# Substitutions in a minibinder against Peptidase M15

The target is Peptidase M15, and the sequence used here may cover just one of its domains.

Target sequence: MWSLEALGRVRLGRHFYMRDFLHSEIGNFHRIQNIPEHPDIAIENGRALCENLLDPLQETFGRIAIRSGYRSPELNRFGNEHGLNCARNDANHGHHIWDRGGEAERGAGASLVIPWFADRYAQGRDWRDLAWWIHDHLPYSEMCFFPTLCAMNLCWRAHSRRRISSYIAPKGVLLTAGADPSEPKRERQARYADFPPFRGISYP

Starting design, a helical minibinder of 79 residues: MEFKSKREKRHYENLEFDVFEAYVEYKDKGGKVSFEEMLKEAIELYIEILRKASKDEDKDKISADIREEVIKIVLKKFQ

Here is the predicted structure of the unmutated complex.
Amino acid sequence: MWSLEALGRVRLGRHFYMRDFLHSEIGNFHRIQNIPEHPDIAIENGRALCENLLDPLQETFGRIAIRSGYRSPELNRFGNEHGLNCARNDANHGHHIWDRGGEAERGAGASLVIPWFADRYAQGRDWRDLAWWIHDHLPYSEMCFFPTLCAMNLCWRAHSRRRISSYIAPKGVLLTAGADPSEPKRERQARYADFPPFRGISYP
Amino acid sequence: MEFKSKREKRHYENLEFDVFEAYVEYKDKGGKVSFEEMLKEAIELYIEILRKASKDEDKDKISADIREEVIKIVLKKFQ
């Protein structure tokens, strides 16, 4: 059995360790364990999330804030039962519960804030500018946006869905899985023309 | 909608959250019903089932169990 300290030292990407995703205010406060039942599966999917999505984001926009990462089935059920913005466990296979689900679901997700964009969002920047940038640059499976700080749930899957939804008004689905964007590429590119160069930041 | 308690308000917010998650999946499969219509049906079913539920059990767990059942019924109805 892995200790949390040993598991936390596992590197998941150029800029992330497993510990960045294992901390849970819910779990700590309520004394609920947040240890993966299948650590090797969780690590494999977590690495894919970090290498494909989170490293490029941090290398483009600066340090990102992980708000929620891996959730054990017990922790996620508690969050769902108590209104802590956790979807049902079956909806979180291959998302927050990185080590559950079949091949069609296999993946990992996290809830995060990009402070560079959150600052601009507070000044009126449209969340869709970030959504279309991610759509056009990264192999994401799902993203869902939230009003506070333009936080997002961002998910990588082995079998990408490429779906975009939002709780930011008007609440709904910007892009259904497998569909073409409603906005032409030229219009999407205009939305993010002032964004930093892709992976342009070197970290020491 | 007005609520009798903070817990009741939270339970309906949880229902809306679960319904939206289901709605997103439903749209991926070509579903044509609006979120508002799906939510209205879900709320009506939730109220009906909750009225018949035992009052001697953990209210948060009862709410979660009912939400799970409501989602199944609603998705089947709008298939």

The site has two parts: a helix and loop running from G79 to R88, and a patch of strands and loops that includes R163, S165 to Y167, K171 to V173 and A177. Binder helix 1 spans both. Helix 2 touches target K171, and helix 3 meets target N80 to H82.

All structures and outcomes here come from computer prediction, not from laboratory measurement. Each trial is compared with the reference, meaning the best design so far.

## Trial 1: F20L

Replacing F20 in binder helix 1 with leucine gives a large predicted loss of binding. In the reference, the phenylalanine lies against target S165, S166, Y167, K171 and G172. Leucine is also hydrophobic, but it is smaller and lacks the flat ring, so it may cover this surface poorly. The variant cannot be placed reliably on the target, which leaves its contacts unknown.

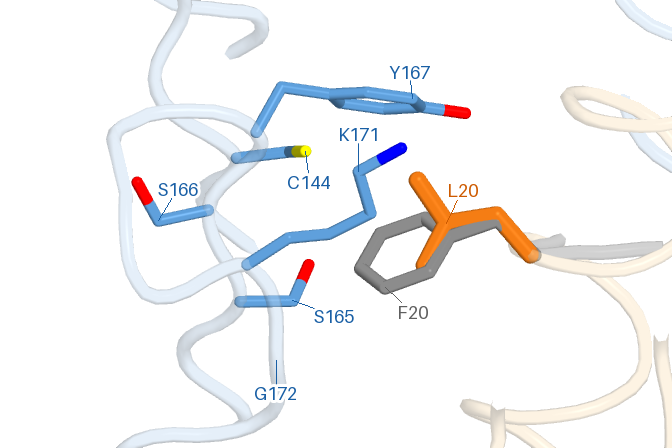
F20L overlaid on the earlier design's pose, with the old side chain in gray, the new one in orange and target residues, including S165, Y167 and K171, in blue. These views use one predicted model apiece and draw its polar contacts as dashes; only those that persist from model to model count as bonds in the text.

## Trial 2: F20S+E25Y

Together, F20S and E25Y are predicted to impair binding severely. Serine leaves a small polar group where the ring meets the target, while tyrosine removes a negative charge from helix 1 at the fringe of target R163. No dependable binding arrangement emerges. Loss of the ring is a plausible cause, but the two effects cannot be separated.

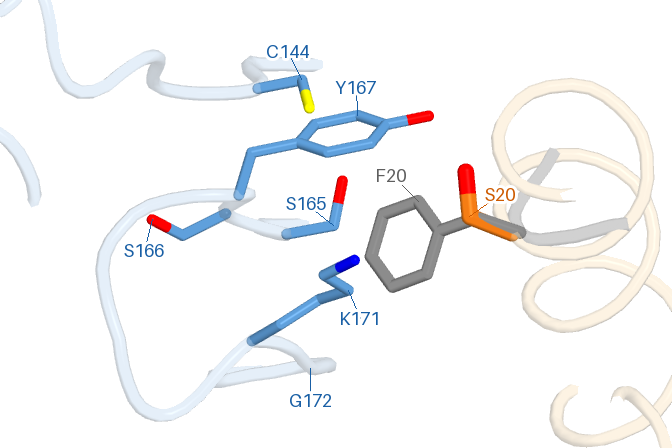
F20S overlaid on the earlier design's pose, beside target C144, S165 to Y167, K171 and G172.

## Trial 3: F20I

F20I also brings a large predicted loss, and the binder's position is again uncertain. Isoleucine branches close to the backbone and cannot reproduce the broad face that phenylalanine offers to the surface around target Y167. Taken with F20L, this suggests that the position needs size and shape as well as hydrophobicity.

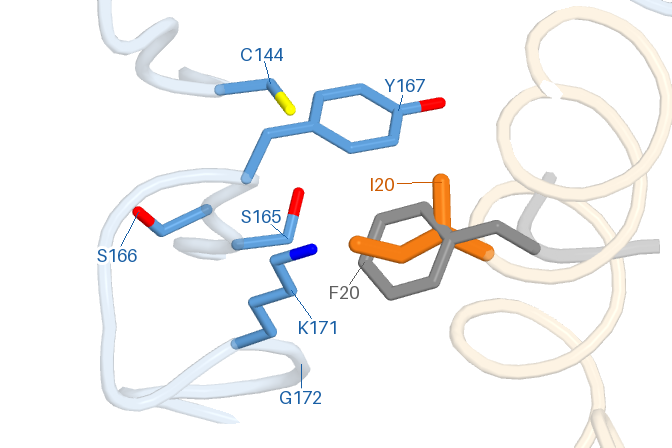
F20I with target C144, S165 to Y167, K171 and G172.

## Trial 4: V24P

Predicted binding falls sharply with V24P, so the starting design remains the reference. Binder V24, one helical turn beyond F20, rests against target R163, S165 and V173. Proline lacks the backbone NH that a helix uses for hydrogen bonding and may distort this central stretch of helix 1, although there is no trustworthy model of the complex to show it.

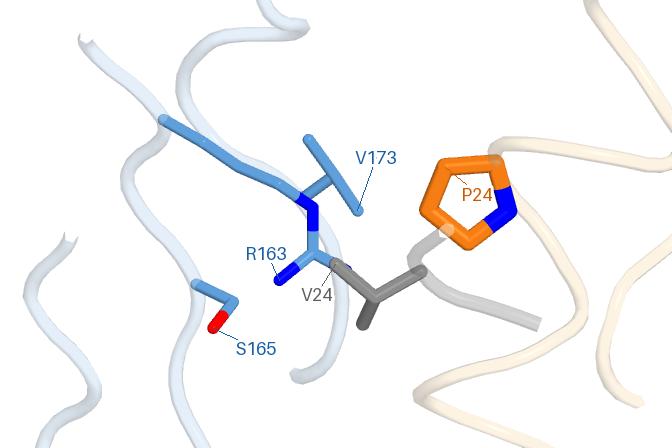
V24P with target R163, S165 and V173.

## Trial 5: E69K

E69K, a charge reversal in binder helix 3, is predicted to improve binding and is carried forward. Neither the glutamate nor the lysine makes lasting contact with the target. Elsewhere, a backbone hydrogen bond between binder F17 and target Y167 disappears. The contacts do not explain the gain, though an effect on overall charge or on the binder's own fold is possible.

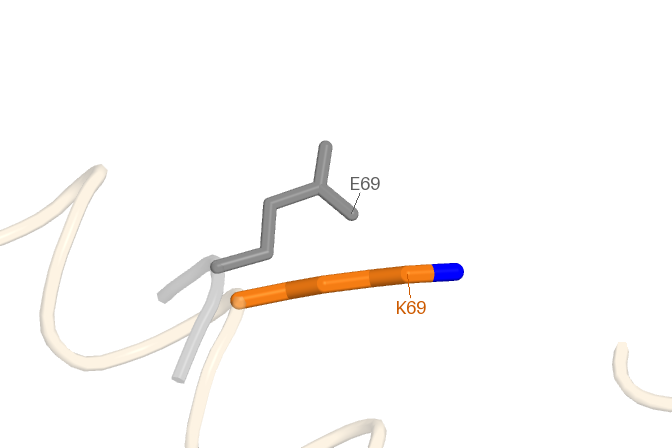
E69K, with no target residue near enough to be drawn.

## Trial 6: N14Q

Lengthening N14 to glutamine yields a predicted gain, and the reference now carries N14Q+E69K. The asparagine, in helix 1, touches only target G83. Glutamine lies against target N80, G83 and N85 and forms hydrogen bonds to the backbone of L84, N85 and C86.

The extra methylene probably lets the same amide group reach the loop's main chain. The gain comes despite lost packing farther along helix 1, between binder V24 and target S165 and between binder D28 and target R163.

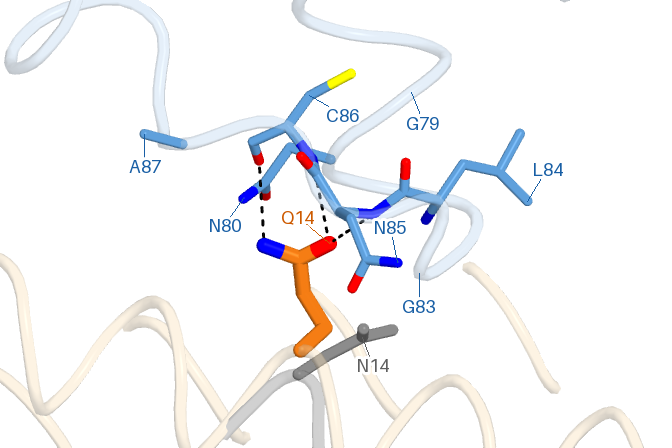
N14Q with target G79, N80 and G83 to A87.

## Trial 7: D60R+A64R

Placing two arginines in helix 3, D60R+A64R, is predicted to impair binding. Binder R60 keeps the aspartate's contact with target H82 and adds a hydrogen bond. Binder R64 keeps the alanine's contact with target E81 and adds a salt bridge.

These apparently favorable contacts do not account for the loss. The cost of ordering and desolvating long charged side chains may outweigh them, and neither substitution can be blamed individually.

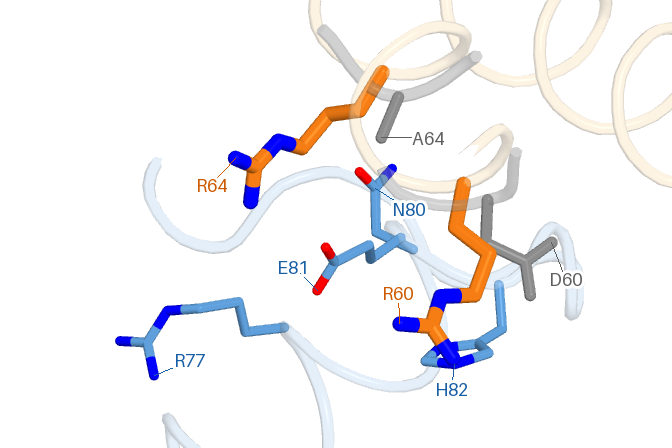
D60R+A64R with target R77, N80, E81 and H82.

## Trial 8: E16Y

With E16Y in helix 1, the result is a predicted loss. In the reference, E16 forms a salt bridge with target K171 and meets target Y167 through packing and a backbone hydrogen bond. Tyrosine touches both residues and hydrogen-bonds to K171, but the salt bridge and the bond to Y167 are gone. A neutral hydroxyl is probably a poorer partner for the lysine than a carboxylate is. Elsewhere, binder V24 regains target S165, while binder F17 loses touch with target F146.

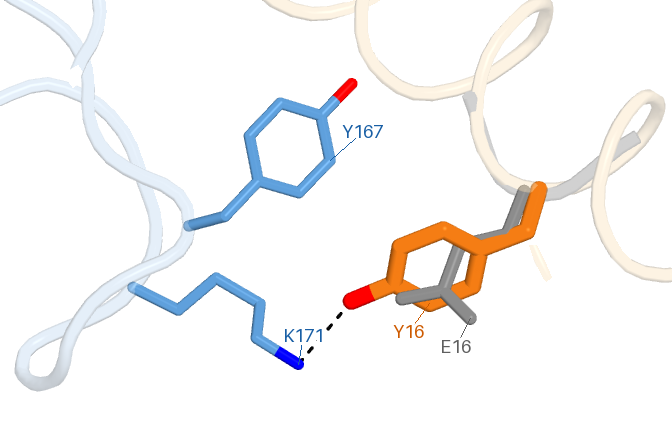
E16Y with target Y167 and K171.

## Trial 9: E16P

Proline at the same position, E16P, is predicted to impair binding greatly. Unlike tyrosine, it keeps no stable contact with target Y167 or K171. Its neighbors are affected too: binder Q14 loses its hydrogen bond to the target L84 backbone, F17 its contact with target F146, and D18 its hydrogen bond to target N80. This spread suggests that proline disturbs helix 1 in addition to removing the charge.

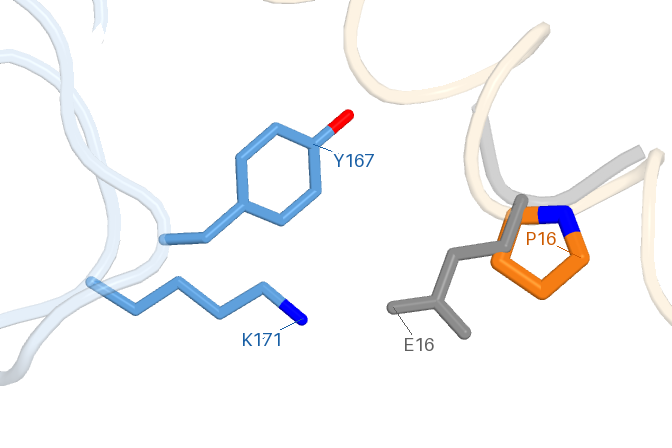
E16P with target Y167 and K171.

## Trial 10: D28Q

A large predicted loss follows from D28Q. The aspartate, late in helix 1, forms a salt bridge with target R163, touches target A177 and hydrogen-bonds to its backbone. Glutamine preserves both interactions with A177 and also reaches target T176, but it has no charge to pair with R163. The missing salt bridge is the likeliest cause.

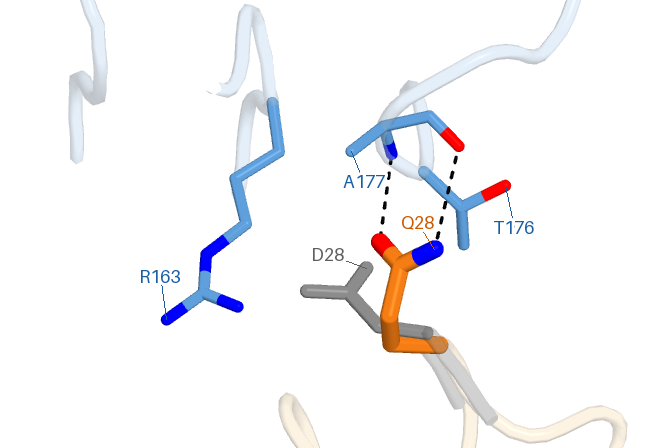
D28Q with target R163, T176 and A177.

## Trial 11: D18M

D18M is expected to impair binding severely. In the reference, this helix 1 aspartate hydrogen-bonds to target N80. Methionine is longer, largely nonpolar and a poor hydrogen-bond partner, so it may be ill suited to this polar part of the site. Its own contacts cannot be read, because the modelled complex is too uncertain.

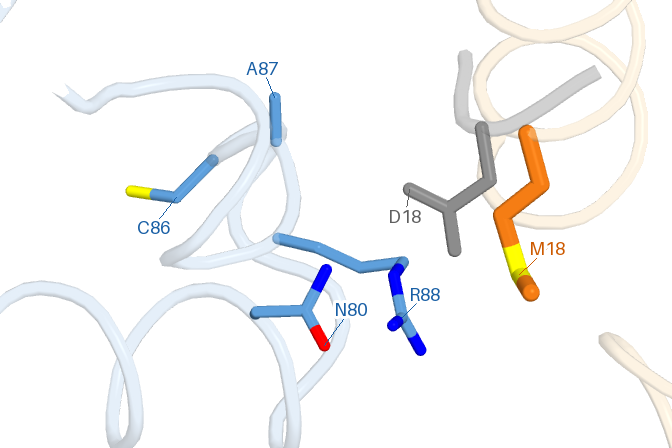
D18M with target N80, C86, A87 and R88.

## Trial 12: Q14F

Exchanging Q14 for phenylalanine produces a large predicted loss. The ring sits against target H82 and G83, giving up the contacts with N80 and N85 and all of glutamine's hydrogen bonds to the loop backbone. Other packing shifts as well: binder R10, E16 and F35 lose it with target G83, Y167 and K171 respectively, while binder V24 and D28 recover it with target S165 and R163. Alongside N14Q, this suggests that position 14 benefits from a polar group with sufficient reach, which bulk cannot replace.

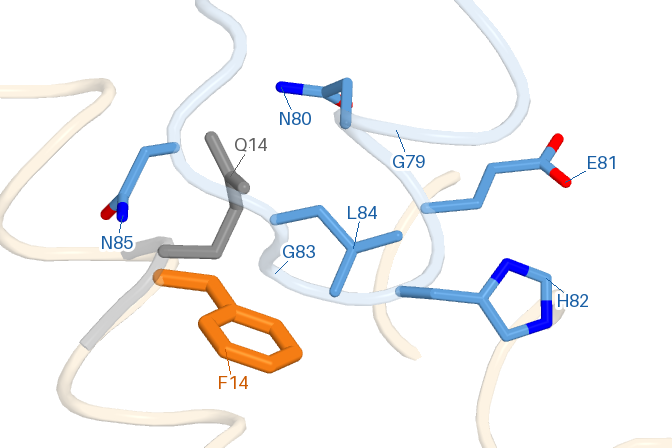
Q14F with target G79 to N85.

## Trial 13: Q14I+F20H

The pair Q14I+F20H sharply impairs predicted binding and leaves the binder without a well-defined placement. Isoleucine has no amide to bond with the backbone of target L84 to C86. Histidine keeps a ring at position 20, but offers the surface around target Y167 a smaller and more polar one. Either substitution, or both, could be responsible.

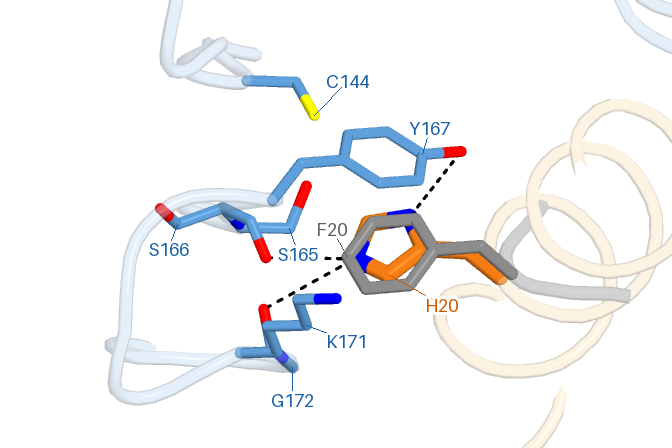
F20H with target C144, S165 to Y167, K171 and G172.

## Trial 14: F17L+K27M

F17L+K27M gives a predicted gain, and both helix 1 substitutions join the reference. Before the change, binder F17 touches target N85, C86, A87, F146 and Y167, with its backbone hydrogen bond to Y167 present again. Leucine retains only the contact with N85. At position 27, methionine rests against target V173, as lysine does. Meanwhile, binder F20 gains contact with target C144, and Q14 stops packing against target N85.

A smaller residue at 17 may let F20 settle more closely, and uncharged methionine may suit the nonpolar V173 better than lysine. Neither substitution is tested alone, so the gain belongs to the pair.

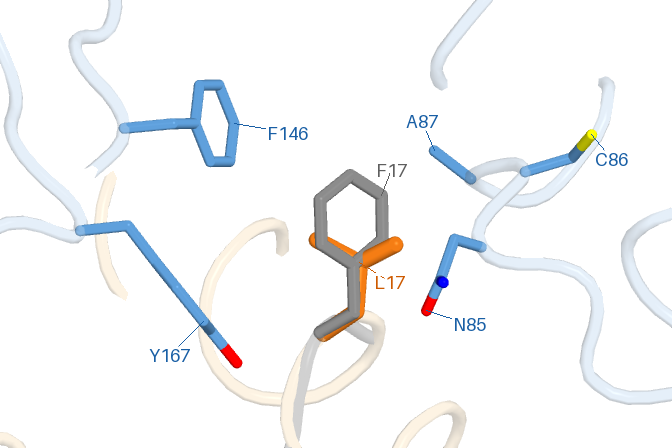
F17L with target N85, C86, A87, F146 and Y167.

## Trial 15: L17I

L17I leaves predicted binding essentially unchanged, and the reference keeps leucine. Isoleucine holds the contact with target N85 and adds A87. Binder E21 and Y23 gain contacts with target A91 and V173 respectively, while binder E16 loses a hydrogen bond to target Y167. These changes may offset one another, and the position appears to accept either aliphatic shape.

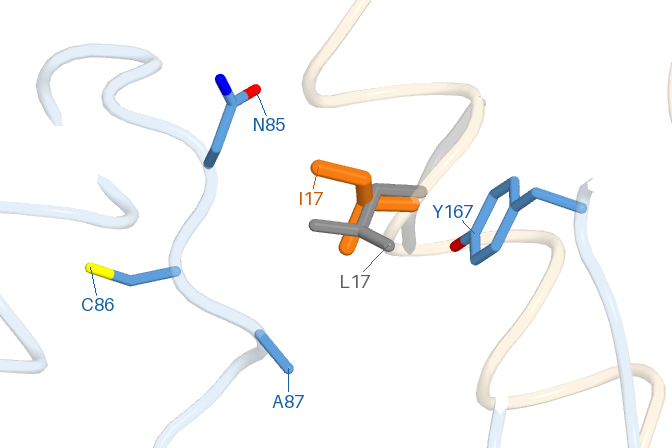
L17I with target N85, C86, A87 and Y167.

## Final design: N14Q+F17L+K27M+E69K

The best design is the one from trial 14. It shows a large predicted gain in binding over the start, and its interface is modelled with confidence.

Final sequence: MEFKSKREKRHYEQLELDVFEAYVEYMDKGGKVSFEEMLKEAIELYIEILRKASKDEDKDKISADIREKVIKIVLKKFQ

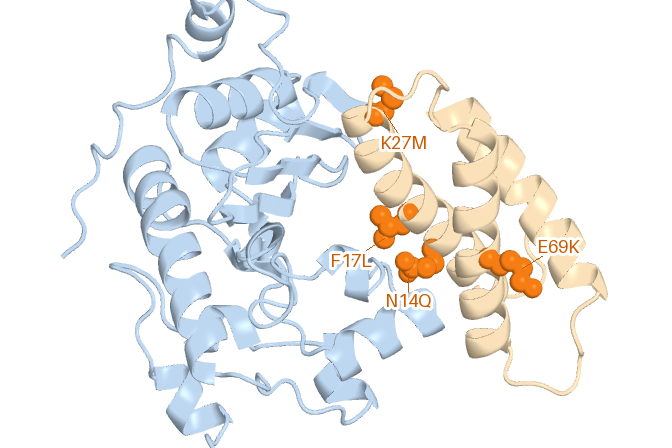
The whole final complex, with the target in pale blue, the binder in pale orange and the side chains that differ from the start as orange spheres.

## What this target wants from a binder

The predictions favor an unbroken helix 1 that holds both parts of the site. On the loop side, they favor glutamine at binder position 14, long enough to hydrogen-bond to the backbone of target L84 to C86, and aspartate at 18 beside target N80. On the strand side, they favor phenylalanine at 20 against the surface around target S165 to Y167, with acidic residues at 16 and 28 to pair with target K171 and R163.

Nonpolar side chains complete this face, with binder V24 and M27 against target V173 and either leucine or isoleucine at 17 against target N85. The predicted benefit of L17 and M27 is seen only jointly. Lysine at binder position 69 is also favored, for reasons the contacts do not reveal.

The predictions argue against proline at 16 or 24, smaller or aliphatic replacements for F20, hydrophobic residues at 14 or 18, and removal of the negative charge at 16 or 28. They also disfavor arginines at 60 and 64 together, where added polar contacts come with weaker predicted binding.